Target, glutathione S-transferase 1 from Pectinidae: MPKYKVTYFESAGRAELTRLALCVAKQPFEDVRLKPEEWALQKESTPQGMLPILEVDEHIICQSGAMVRYIAREYGLYGNGNTENTEVDVILETTEDFVKDLIKFFYEKDPDKKTEAIKNFFDTTLPKFVAIYYEILCNNNGGNGWMVGSTVTIADLYVFSIFDGIKSFYGDDAVKAYTGNEKLEAHCKRVTEIPEIKNWLQRRPKE

Starting nanobody, numbered sequentially along the chain: DVQLQASGGGSVQAGGSLRLSCVASQNTISGYDVGWYRQVPGSQRERVALITQGIKIYAGSVEGRFTISRDNAKNSIYLQMNNLKPEDSAVYYCRAIDEYSYWGQGTQVTVSS

Modelled complex:
């Protein structure tokens, strides 16, 4: 069995989707979280000078999207055939657009610009993406299952993890457009009731 | 890089109050999200309070009793802890957040019954 190690900063962040995928795949992994001074010492030894990285035995994979797709292909979390693989990718790429807007305000140093970006994100961006995910979910098996196909994929895990991250950091009210959507809330519950996900959410470092 | 120095811990009887302070150096933290966390030996560190752009978020166990604040002119973060309970005993850490997390060295709070 391969030995997996995920290395990132002291947060869920860009590494969390890969951690969730490994959990659903029932694969043990070492969860390495670097402090800034530890990262400064290791940066030049990484393929692109960036985190996260995934080590699979002696092989190093960089780029969070490539890391999780590697796990998804290996363990059947990517859908069946080219059409479903593409539907998973559509959701992953859609969610990357959502994350880009989150990142803009999270790293904004000008307090006035940050306040404005936060307001726009929660008033406009978040409800827009909730509507997109609702339509995707409802167009697959009436919204009573997974985002793609008939089994869980990294698309489900990504949508879950982004809203979970926002909720954990900004509180329940911040995501009320999401949790108030009955189909998306039921989907979230289906993900959290996967035993390996439930166990991970209980034991992972808290935000 | 940011360096954080926490202080203000100590021993107090249940019902008492303490005020924690955290001073940042090397860079201003005015644009950062800032928070206080606590850790009991053998447990994970838990978030107690967070400020993000004027929004203050508290753990349910401390809401109404603790108040987080910041003073950007002094590059400092505070936690006013009132009506302290024995279960509030922990090492308290301040945190400043941007693309990295910067942690202060803990300050011990001990609440005796």
């Amino acid at each position: 069995m391969p030995k997996y190690k995920v290395t990132y900063f002291e947060s869920a962040g860009r590494a969390e989707l890969t951690r969730l995928a490994l959990c659903v795949a029932k694969q043990p992994f070492e969860d390495v979280r670097l402090k800034p001074e530890e990262w400064a010492l290791q940066k030049e030894s990484t393929p692109q000078g960036m985190l996260p990285i995934l080590e699979v035995d002696e092989h190093i994979i960089c780029q969070s999207g490539a890391m999780v797709r590697y796990i998804a292909r290996e363990y059947g979390l990517y859908g069946n055939g080219n059409t479903e693989n593409t539907e998973v990718d559509v959701i992953l790429e859609t969610t990357e657009d959502f994350v880009k807007d989150l990142i803009k305000f999270f790293y904004e140093k000008d307090p006035d610009k940050k306040t404005e970006a936060i307001k726009n994100f929660f008033d406009t961006t978040l409800p827009k993406f909730v509507a997109i995910y609702y339509e995707i979910l409802c167009n697959n098996n009436g919204g009573n299952g997974w985002m793609v196909g008939s089994t869980v994929t990294i698309a489900d895990l990504y949508v879950f993890s982004i809203f979970d991250g926002i909720k954990s950091f900004y509180g329940d009210d911040a995501v009320k457009a999401y949790t108030g959507n009955e189909k998306l809330e039921a989907h979230c519950k289906r993900v959290t009731e996967i035993p390996e996900i439930k166990n991970w959410l209980q034991r992972r470092p808290k935000e | 890089d940011v360096q954080l120095q926490a202080s203000g811990g100590g021993s107090v009887q249940a019902g008492g109050s303490l005020r924690l302070s955290c001073v940042a150096s090397q860079n201003t933290i005015s644009g950062y999200d800032v928070g206080w966390y606590r850790q009991v030996p053998g447990s994970q560190r838990e978030r107690v309070a967070l400020i993000t752009q004027g929004i203050k978020i508290y753990a349910g166990s401390v809401e109404g009793r603790f108040t987080i604040s910041r003073d950007n002119a002094k590059n400092s973060i505070y936690l006013q802890m009132n009506n302290l309970k024995p279960e509030d005993s922990a090492v308290y850490y301040c945190r400043a957040i941007d693309e990295y997390s910067y942690w202060g060295q803990g300050t011990q709070v001990t609440v005796s019954s």

All structures and effects on binding described here are inferred by computation, and none has been observed experimentally.

## Trial 1: Tyr32Gln

The starting nanobody is the parent, the design against which swaps are judged until another outscores it. Its Tyr32, in the CDR1 loop, only grazes target Lys109 and Lys114. Tyr32Gln is predicted to be strongly deleterious. The variant cannot be placed reliably on the target. Such light contacts do not explain the loss, though the ring may help shape the loop.

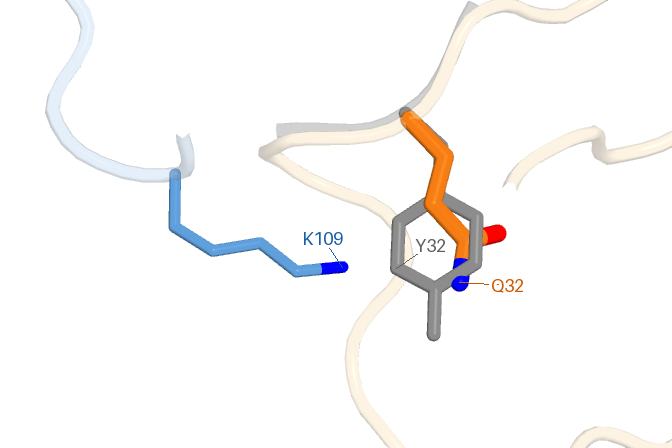
Tyr32Gln near target Lys109, with the old side chain in gray, the new one in orange and target residues in blue. Dashes in these pictures mark polar contacts in a single prediction; the description keeps to bonds found in a majority of the models.

## Trial 2: Leu50Val and Tyr102Asn

Binder Leu50, in CDR2, rests against target Phe169, while Tyr102, in CDR3, lies against target Pro36. With Leu50Val and Tyr102Asn, the design scores far below the parent. No dependable binding arrangement emerges. Both swaps remove nonpolar surface from a contact with a ring, so either could be responsible.

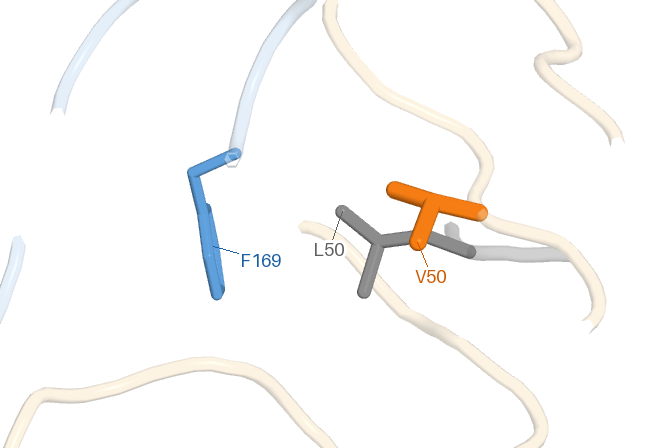
Leu50Val beside target Phe169.

## Trial 3: Gly31Asp and Glu99Ile

In CDR1, the backbone of Gly31 hydrogen-bonds to target Lys114; in CDR3, Glu99 leans on target Tyr107. Gly31Asp and Glu99Ile together are predicted to be severely damaging. The modelled complex becomes uncertain. Glycine permits backbone angles that aspartate finds costly, which may matter here, but the two swaps cannot be separated.

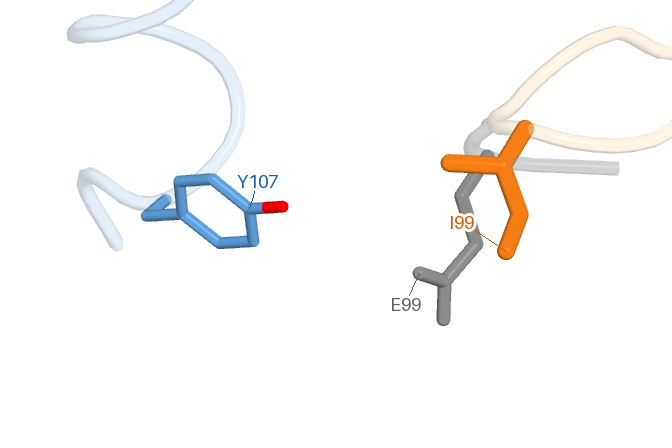
Glu99Ile beside target Tyr107.

## Trial 4: Asp33Gly

Asp33, in CDR1, forms a salt bridge with target Lys114 and touches target Phe169. Predicted affinity is much lower after Asp33Gly. The nanobody no longer has a well-defined position on the target. Glycine removes the charge pair and the ring contact at once, and may also loosen the loop.

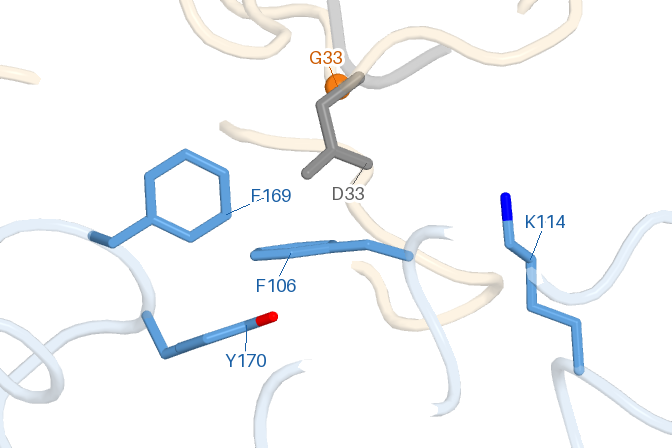
Asp33Gly among target Phe106, Lys114, Phe169 and Tyr170.

## Trial 5: Leu50Val

Leu50Val now comes alone, shortening the binder side chain that meets target Phe169. The variant scores below the parent. Its placement is again unreliable. Valine is also hydrophobic, but it branches close to the backbone and probably lacks the reach to cover the ring. This swap could account for part of the larger loss in trial 2.

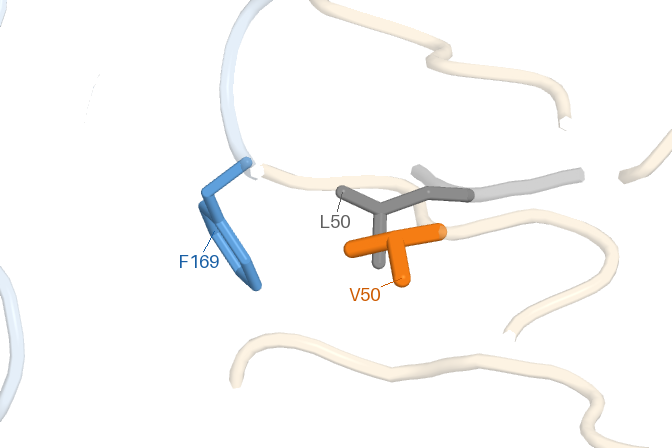
Leu50Val next to target Phe169.

## Trial 6: Gly54His

Gly54, in CDR2, has no consistent contact with the target. Gly54His is predicted to be beneficial, and the variant becomes the parent.

The histidine only brushes target Thr115, but contacts shift around it. Binder Asp33 gains a hydrogen bond to target Tyr170. Binder Gln53 gives up its hydrogen bond to target Thr115 and its contact with target Ile118, and binder Tyr102 leaves target Pro36. The gain may come from a reseating of the loops, although the contacts offer no clear explanation.

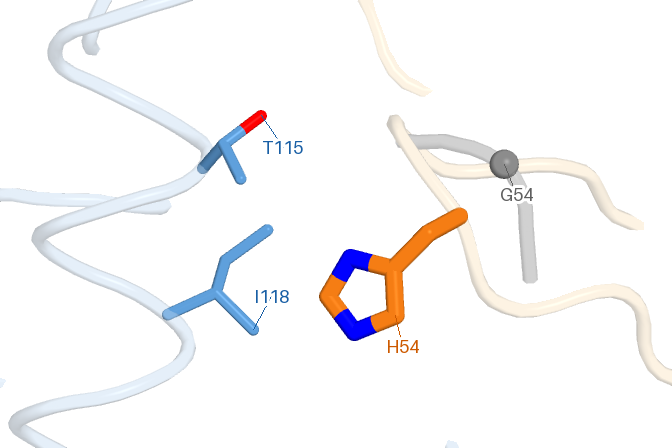
Gly54His near target Thr115 and Ile118.

## Trial 7: Tyr32Asp

In the new parent, binder Tyr32 lies against target Lys109. Tyr32Asp lowers the predicted affinity. This is despite a new salt bridge from the aspartate to that lysine, and a hydrogen bond from framework Gln44 to the backbone of target Arg204. An exposed charge pair often gains little, because both partners must shed water. Since glutamine also fared poorly here, the aromatic ring seems to supply something that smaller polar groups do not.

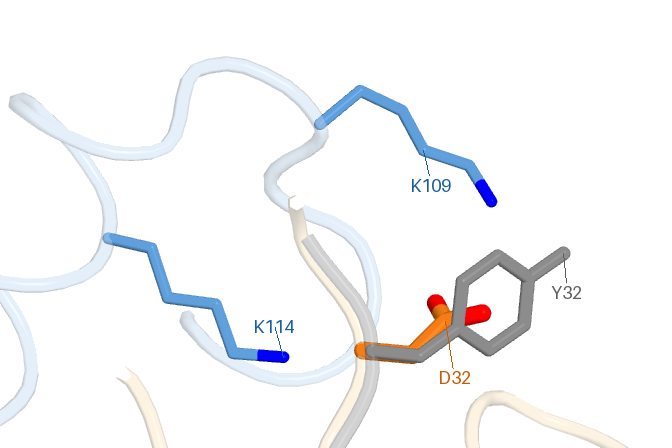
Tyr32Asp with target Lys109 and Lys114.

## Trial 8: Tyr100Trp

Tyr100, in CDR3, nestles against a nonpolar patch formed by target Phe9, Pro36 and Trp39. Tyr100Trp is predicted to be neutral and is not carried forward. Tryptophan keeps these contacts and also reaches target Lys35. The patch apparently has room for a larger ring without rewarding the extra surface.

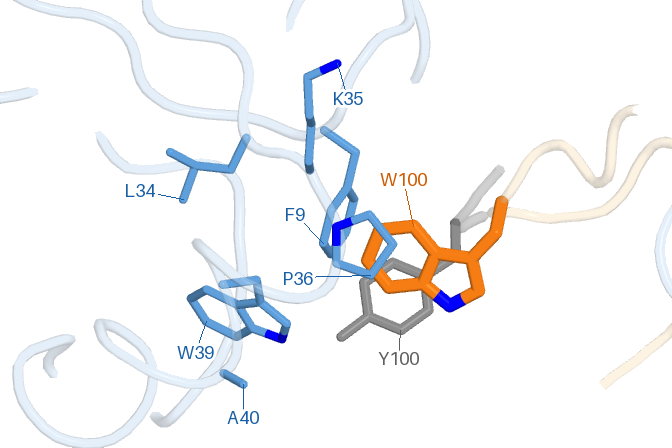
Tyr100Trp with target Phe9, Lys35, Pro36 and Trp39.

## Trial 9: Leu50Glu and Arg95Lys

Binder Leu50 covers target Phe169, and Arg95, at the base of CDR3, makes only glancing contact with target Glu10 and Glu207. The pair Leu50Glu and Arg95Lys is predicted to be highly deleterious. No trustworthy complex is obtained. Lysine preserves the charge at 95, whereas glutamate brings a carboxylate to a nonpolar contact, making it the likelier, though unproven, cause.

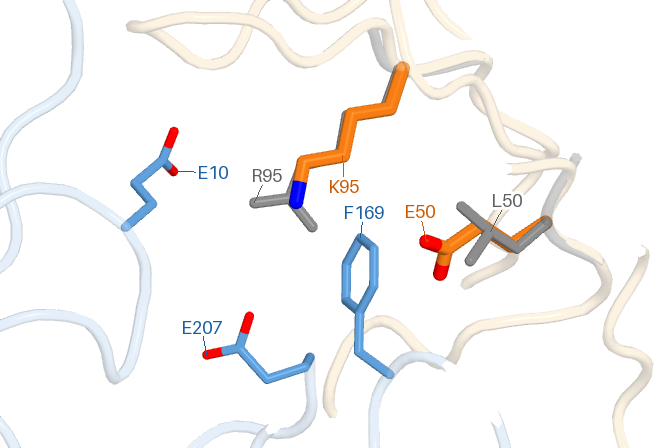
Leu50Glu and Arg95Lys, laid onto the parent's pose, with target Glu10, Phe169 and Glu207.

## Trial 10: Glu99Lys

Binder Glu99 sits against target Phe9 and Tyr107 in this parent. Glu99Lys, which reverses its charge, scores far below the parent. The variant's position on the target is unresolved. The nearby target surface carries lysines, including Lys109, so a positive charge may be repelled; the ring contacts alone do not account for the result.

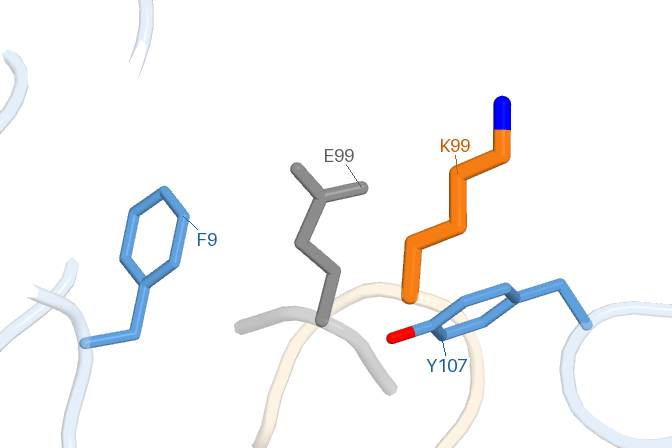
Glu99Lys, laid onto the parent's pose, with target Phe9 and Tyr107.

## Trial 11: Gln53Gly and Ser101Gly

Gln53, in CDR2, presses against target Pro111, Lys114 and Thr115, while Ser101, in CDR3, skims target Pro36. With Gln53Gly and Ser101Gly, predicted affinity is much higher. The variant, which retains His54, becomes the parent.

Both glycines make only faint contact, but other binder residues settle in: Thr52 against target Ile118, His54 against target Pro111, and Gln44 in a hydrogen bond with the backbone of target Arg204. Binder Gly31 loses its hydrogen bond to target Lys114, and binder Asp33 and Thr52 lose their links to target Tyr170. Removing the glutamine may let CDR2 fit the target helix more snugly, but neither swap is tested alone, so the credit belongs to the pair.

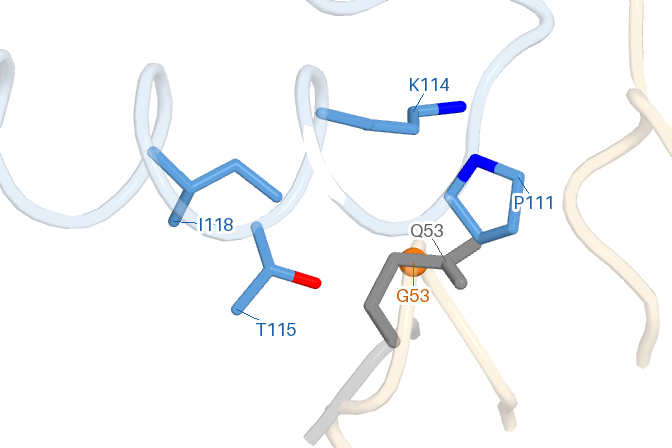
Gln53Gly with target Pro111, Lys114, Thr115 and Ile118.

## Trial 12: Leu50Phe and Tyr100Arg

Binder Leu50 meets target Phe169, and binder Tyr100 spans target Phe9, Pro36 and Trp39. Combining Leu50Phe with Tyr100Arg is predicted to be damaging. The new phenylalanine keeps the contact at position 50, but arginine holds only the proline and leaves both aromatic partners. A charged side chain probably suits that patch poorly, though crowding at 50 cannot be excluded.

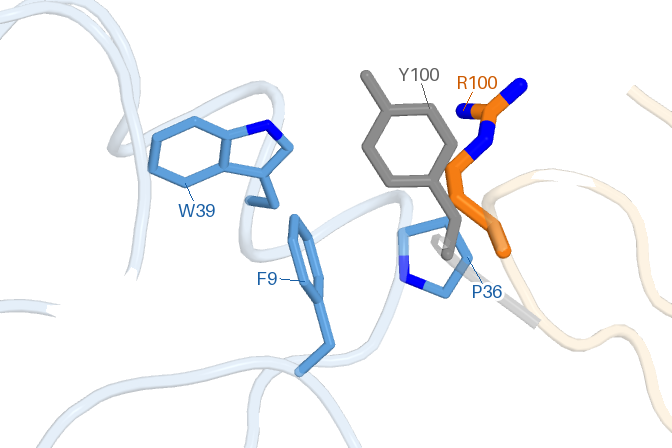
Tyr100Arg with target Phe9, Pro36 and Trp39.

## Trial 13: Asp33Glu and Gly101Phe

Binder Asp33 pairs with target Lys114 beside target Phe169, and binder Gly101 is in slight contact with target Pro36. The design carrying Asp33Glu and Gly101Phe scores far below the parent.

Glutamate preserves both contacts and adds target Phe106. The phenylalanine reaches target Glu10 and Ser11, while binder Glu99 loses target Tyr107. Either the longer acid fits badly or the added ring displaces CDR3; in both cases, new contacts need not mean a better fit.

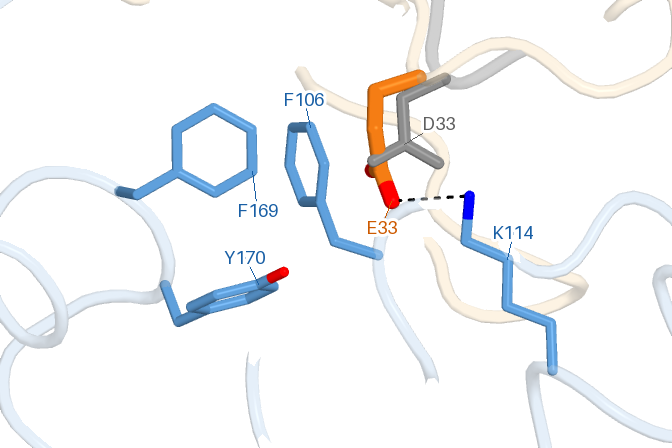
Asp33Glu among target Phe106, Lys114, Phe169 and Tyr170.

## Trial 14: Arg95Trp

Binder Arg95 lies at the fringe of target Glu10 and Glu207. Arg95Trp is predicted to be tolerated, with no clear gain, and the parent stays. The indole reaches target Phe169, while framework Trp103 loses its hydrogen bond to target Glu10. These changes may offset each other, and a positive charge appears dispensable at 95.

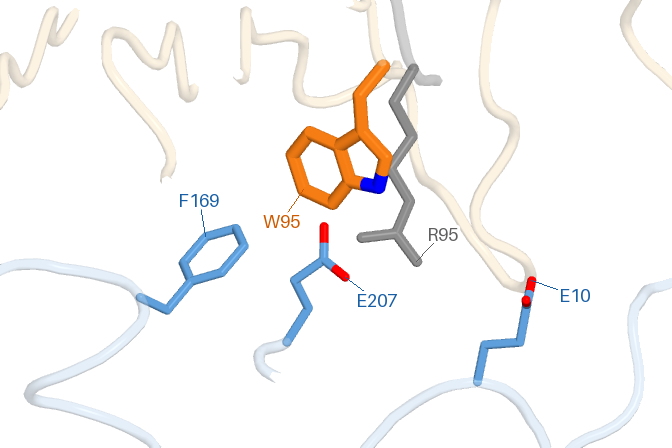
Arg95Trp with target Glu10, Phe169 and Glu207.

## Trial 15: Leu50Asp

Leu50Asp places a short acid where the binder's leucine lies against target Phe169. Predicted affinity is far lower. Aspartate scarcely reaches the ring, and binder Trp103 loses its hydrogen bond to target Glu10. Taken with the valine and glutamate variants, this suggests that position 50 needs both length and nonpolar character.

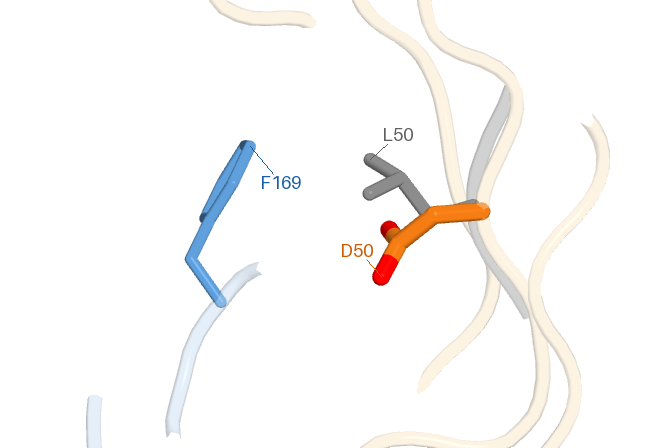
Leu50Asp beside target Phe169.

## Trial 16: Glu99Ile and Tyr100Leu

In CDR3, Glu99 touches target Tyr107, and Tyr100 touches target Phe9, Pro36 and Trp39. Glu99Ile with Tyr100Leu scores about level with the parent and is not kept.

Isoleucine contacts both Phe9 and Tyr107 of the target; leucine keeps Phe9 and Pro36 but loses Trp39. Aliphatic side chains can apparently serve here, although one swap may be compensating for the other. The result also casts suspicion on Gly31Asp in trial 3, albeit in a different parent.

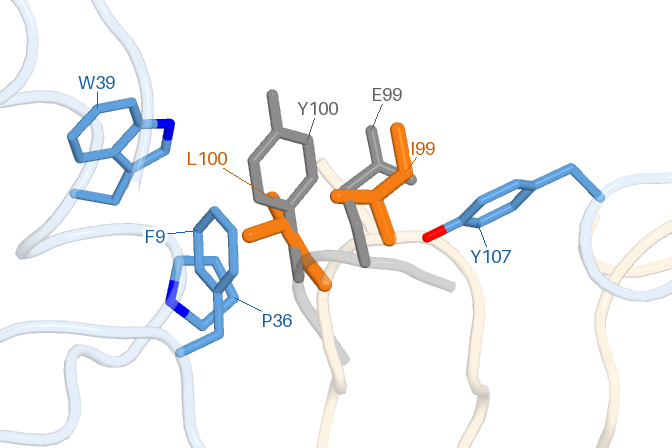
Glu99Ile and Tyr100Leu with target Phe9, Pro36, Trp39 and Tyr107.

## Trial 17: Asp33Trp

Binder Asp33 holds its salt bridge to target Lys114 and its contact with target Phe169. Asp33Trp is predicted to be very damaging.

Tryptophan touches target Phe106, Lys114, Phe169 and Tyr170, but cannot form the salt bridge. Binder Gly31 and Thr52 gain hydrogen bonds to target Lys114, and binder Arg47 gains one to the backbone of target Ser168. Meanwhile, the contacts that Gln44, Thr52 and His54 acquired in trial 11 disappear. The bulky ring probably shifts the nanobody's seating. Every replacement at 33 scored poorly, suggesting that aspartate's size and charge both matter, though glutamate was never tried alone.

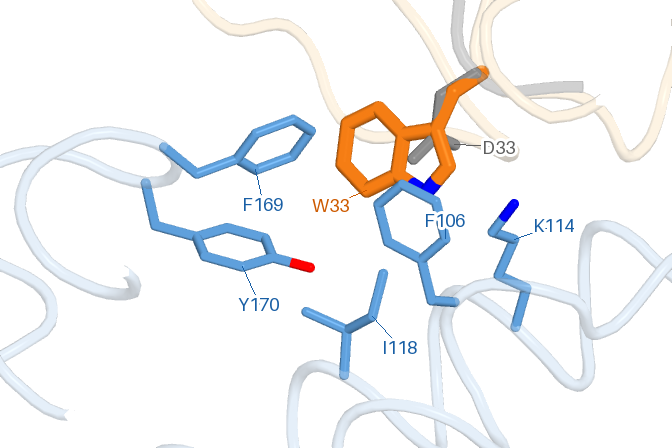
Asp33Trp among target Phe106, Lys114, Ile118, Phe169 and Tyr170.

## Trial 18: Gly31Asp and Ile57Glu

Binder Gly31 lightly contacts target Glu108, Lys109 and Lys114, and Ile57, in CDR2, rests on target Tyr170. Gly31Asp plus Ile57Glu is predicted to be strongly deleterious.

Aspartate settles against target Lys109 in a salt bridge, but glutamate largely loses the tyrosine, and binder Trp103 loses its hydrogen bond to target Glu10. The forfeited hydrophobic contact, a strained CDR1, or both could be at fault. As in trial 7, pairing with Lys109 is not enough.

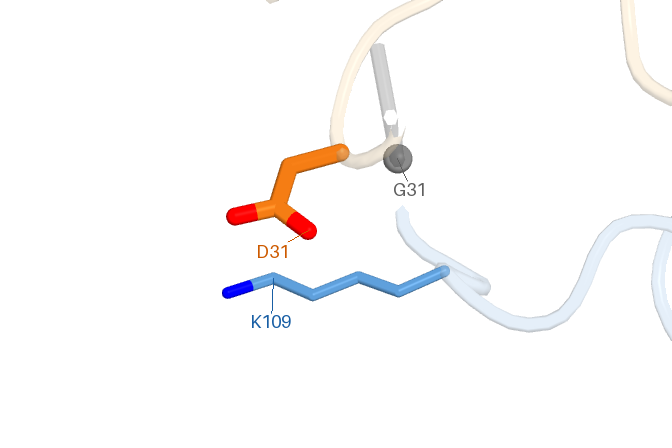
Gly31Asp beside target Lys109.

## The final design and what the target favors

The best design overall comes from trial 11 and carries Gln53Gly, Gly54His and Ser101Gly. It scores far above the starting nanobody, and its interface is predicted with confidence.

Final sequence: DVQLQASGGGSVQAGGSLRLSCVASQNTISGYDVGWYRQVPGSQRERVALITGHIKIYAGSVEGRFTISRDNAKNSIYLQMNNLKPEDSAVYYCRAIDEYGYWGQGTQVTVSS

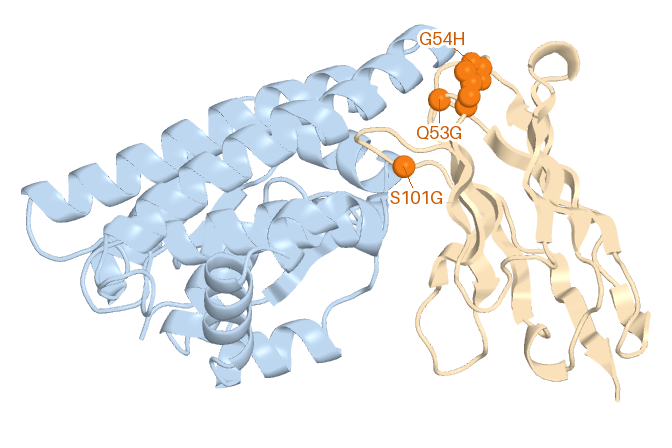
The final complex, with the target in pale blue, the binder in pale orange and side chains that differ from the start as orange spheres.

The predictions favor nonpolar cover for the target's exposed rings, together with one closely fitted charge pair. Binder position 33 is best served by aspartate, paired with target Lys114. Position 50 favors leucine against target Phe169. Binder Ile57 and Ile97 cover target Tyr170 and Phe106, though neither is tested in isolation.

In CDR2, the favored combination is Gly53 with His54, accompanied by Gly101 in CDR3. In the final model, His54 touches target Pro111 and hydrogen-bonds to target Asp112 and, through backbone, Thr115, while binder Thr52 and Ile55 meet target Ile118.

CDR3 is more permissive. Position 100 takes tyrosine or tryptophan against target Phe9, Pro36 and Trp39, or leucine when paired with Ile99. The framework also takes part, through contacts left unvaried: Tyr37 with target Glu207, Gln44 with the backbone of target Arg204 and Lys206, Arg47 with target Phe169, and Trp103 with target Glu10.

The predictions disfavor short or acidic residues at binder position 50, lysine at 99, and replacing Asp33 or trading the ring of Tyr32 for a small polar group. Designs with Asp31, Glu57, Arg100 or Phe101 also score poorly, although each carries a second swap. Added bulk and new salt bridges to target Lys109 bring no predicted benefit when they come at the expense of the existing fit.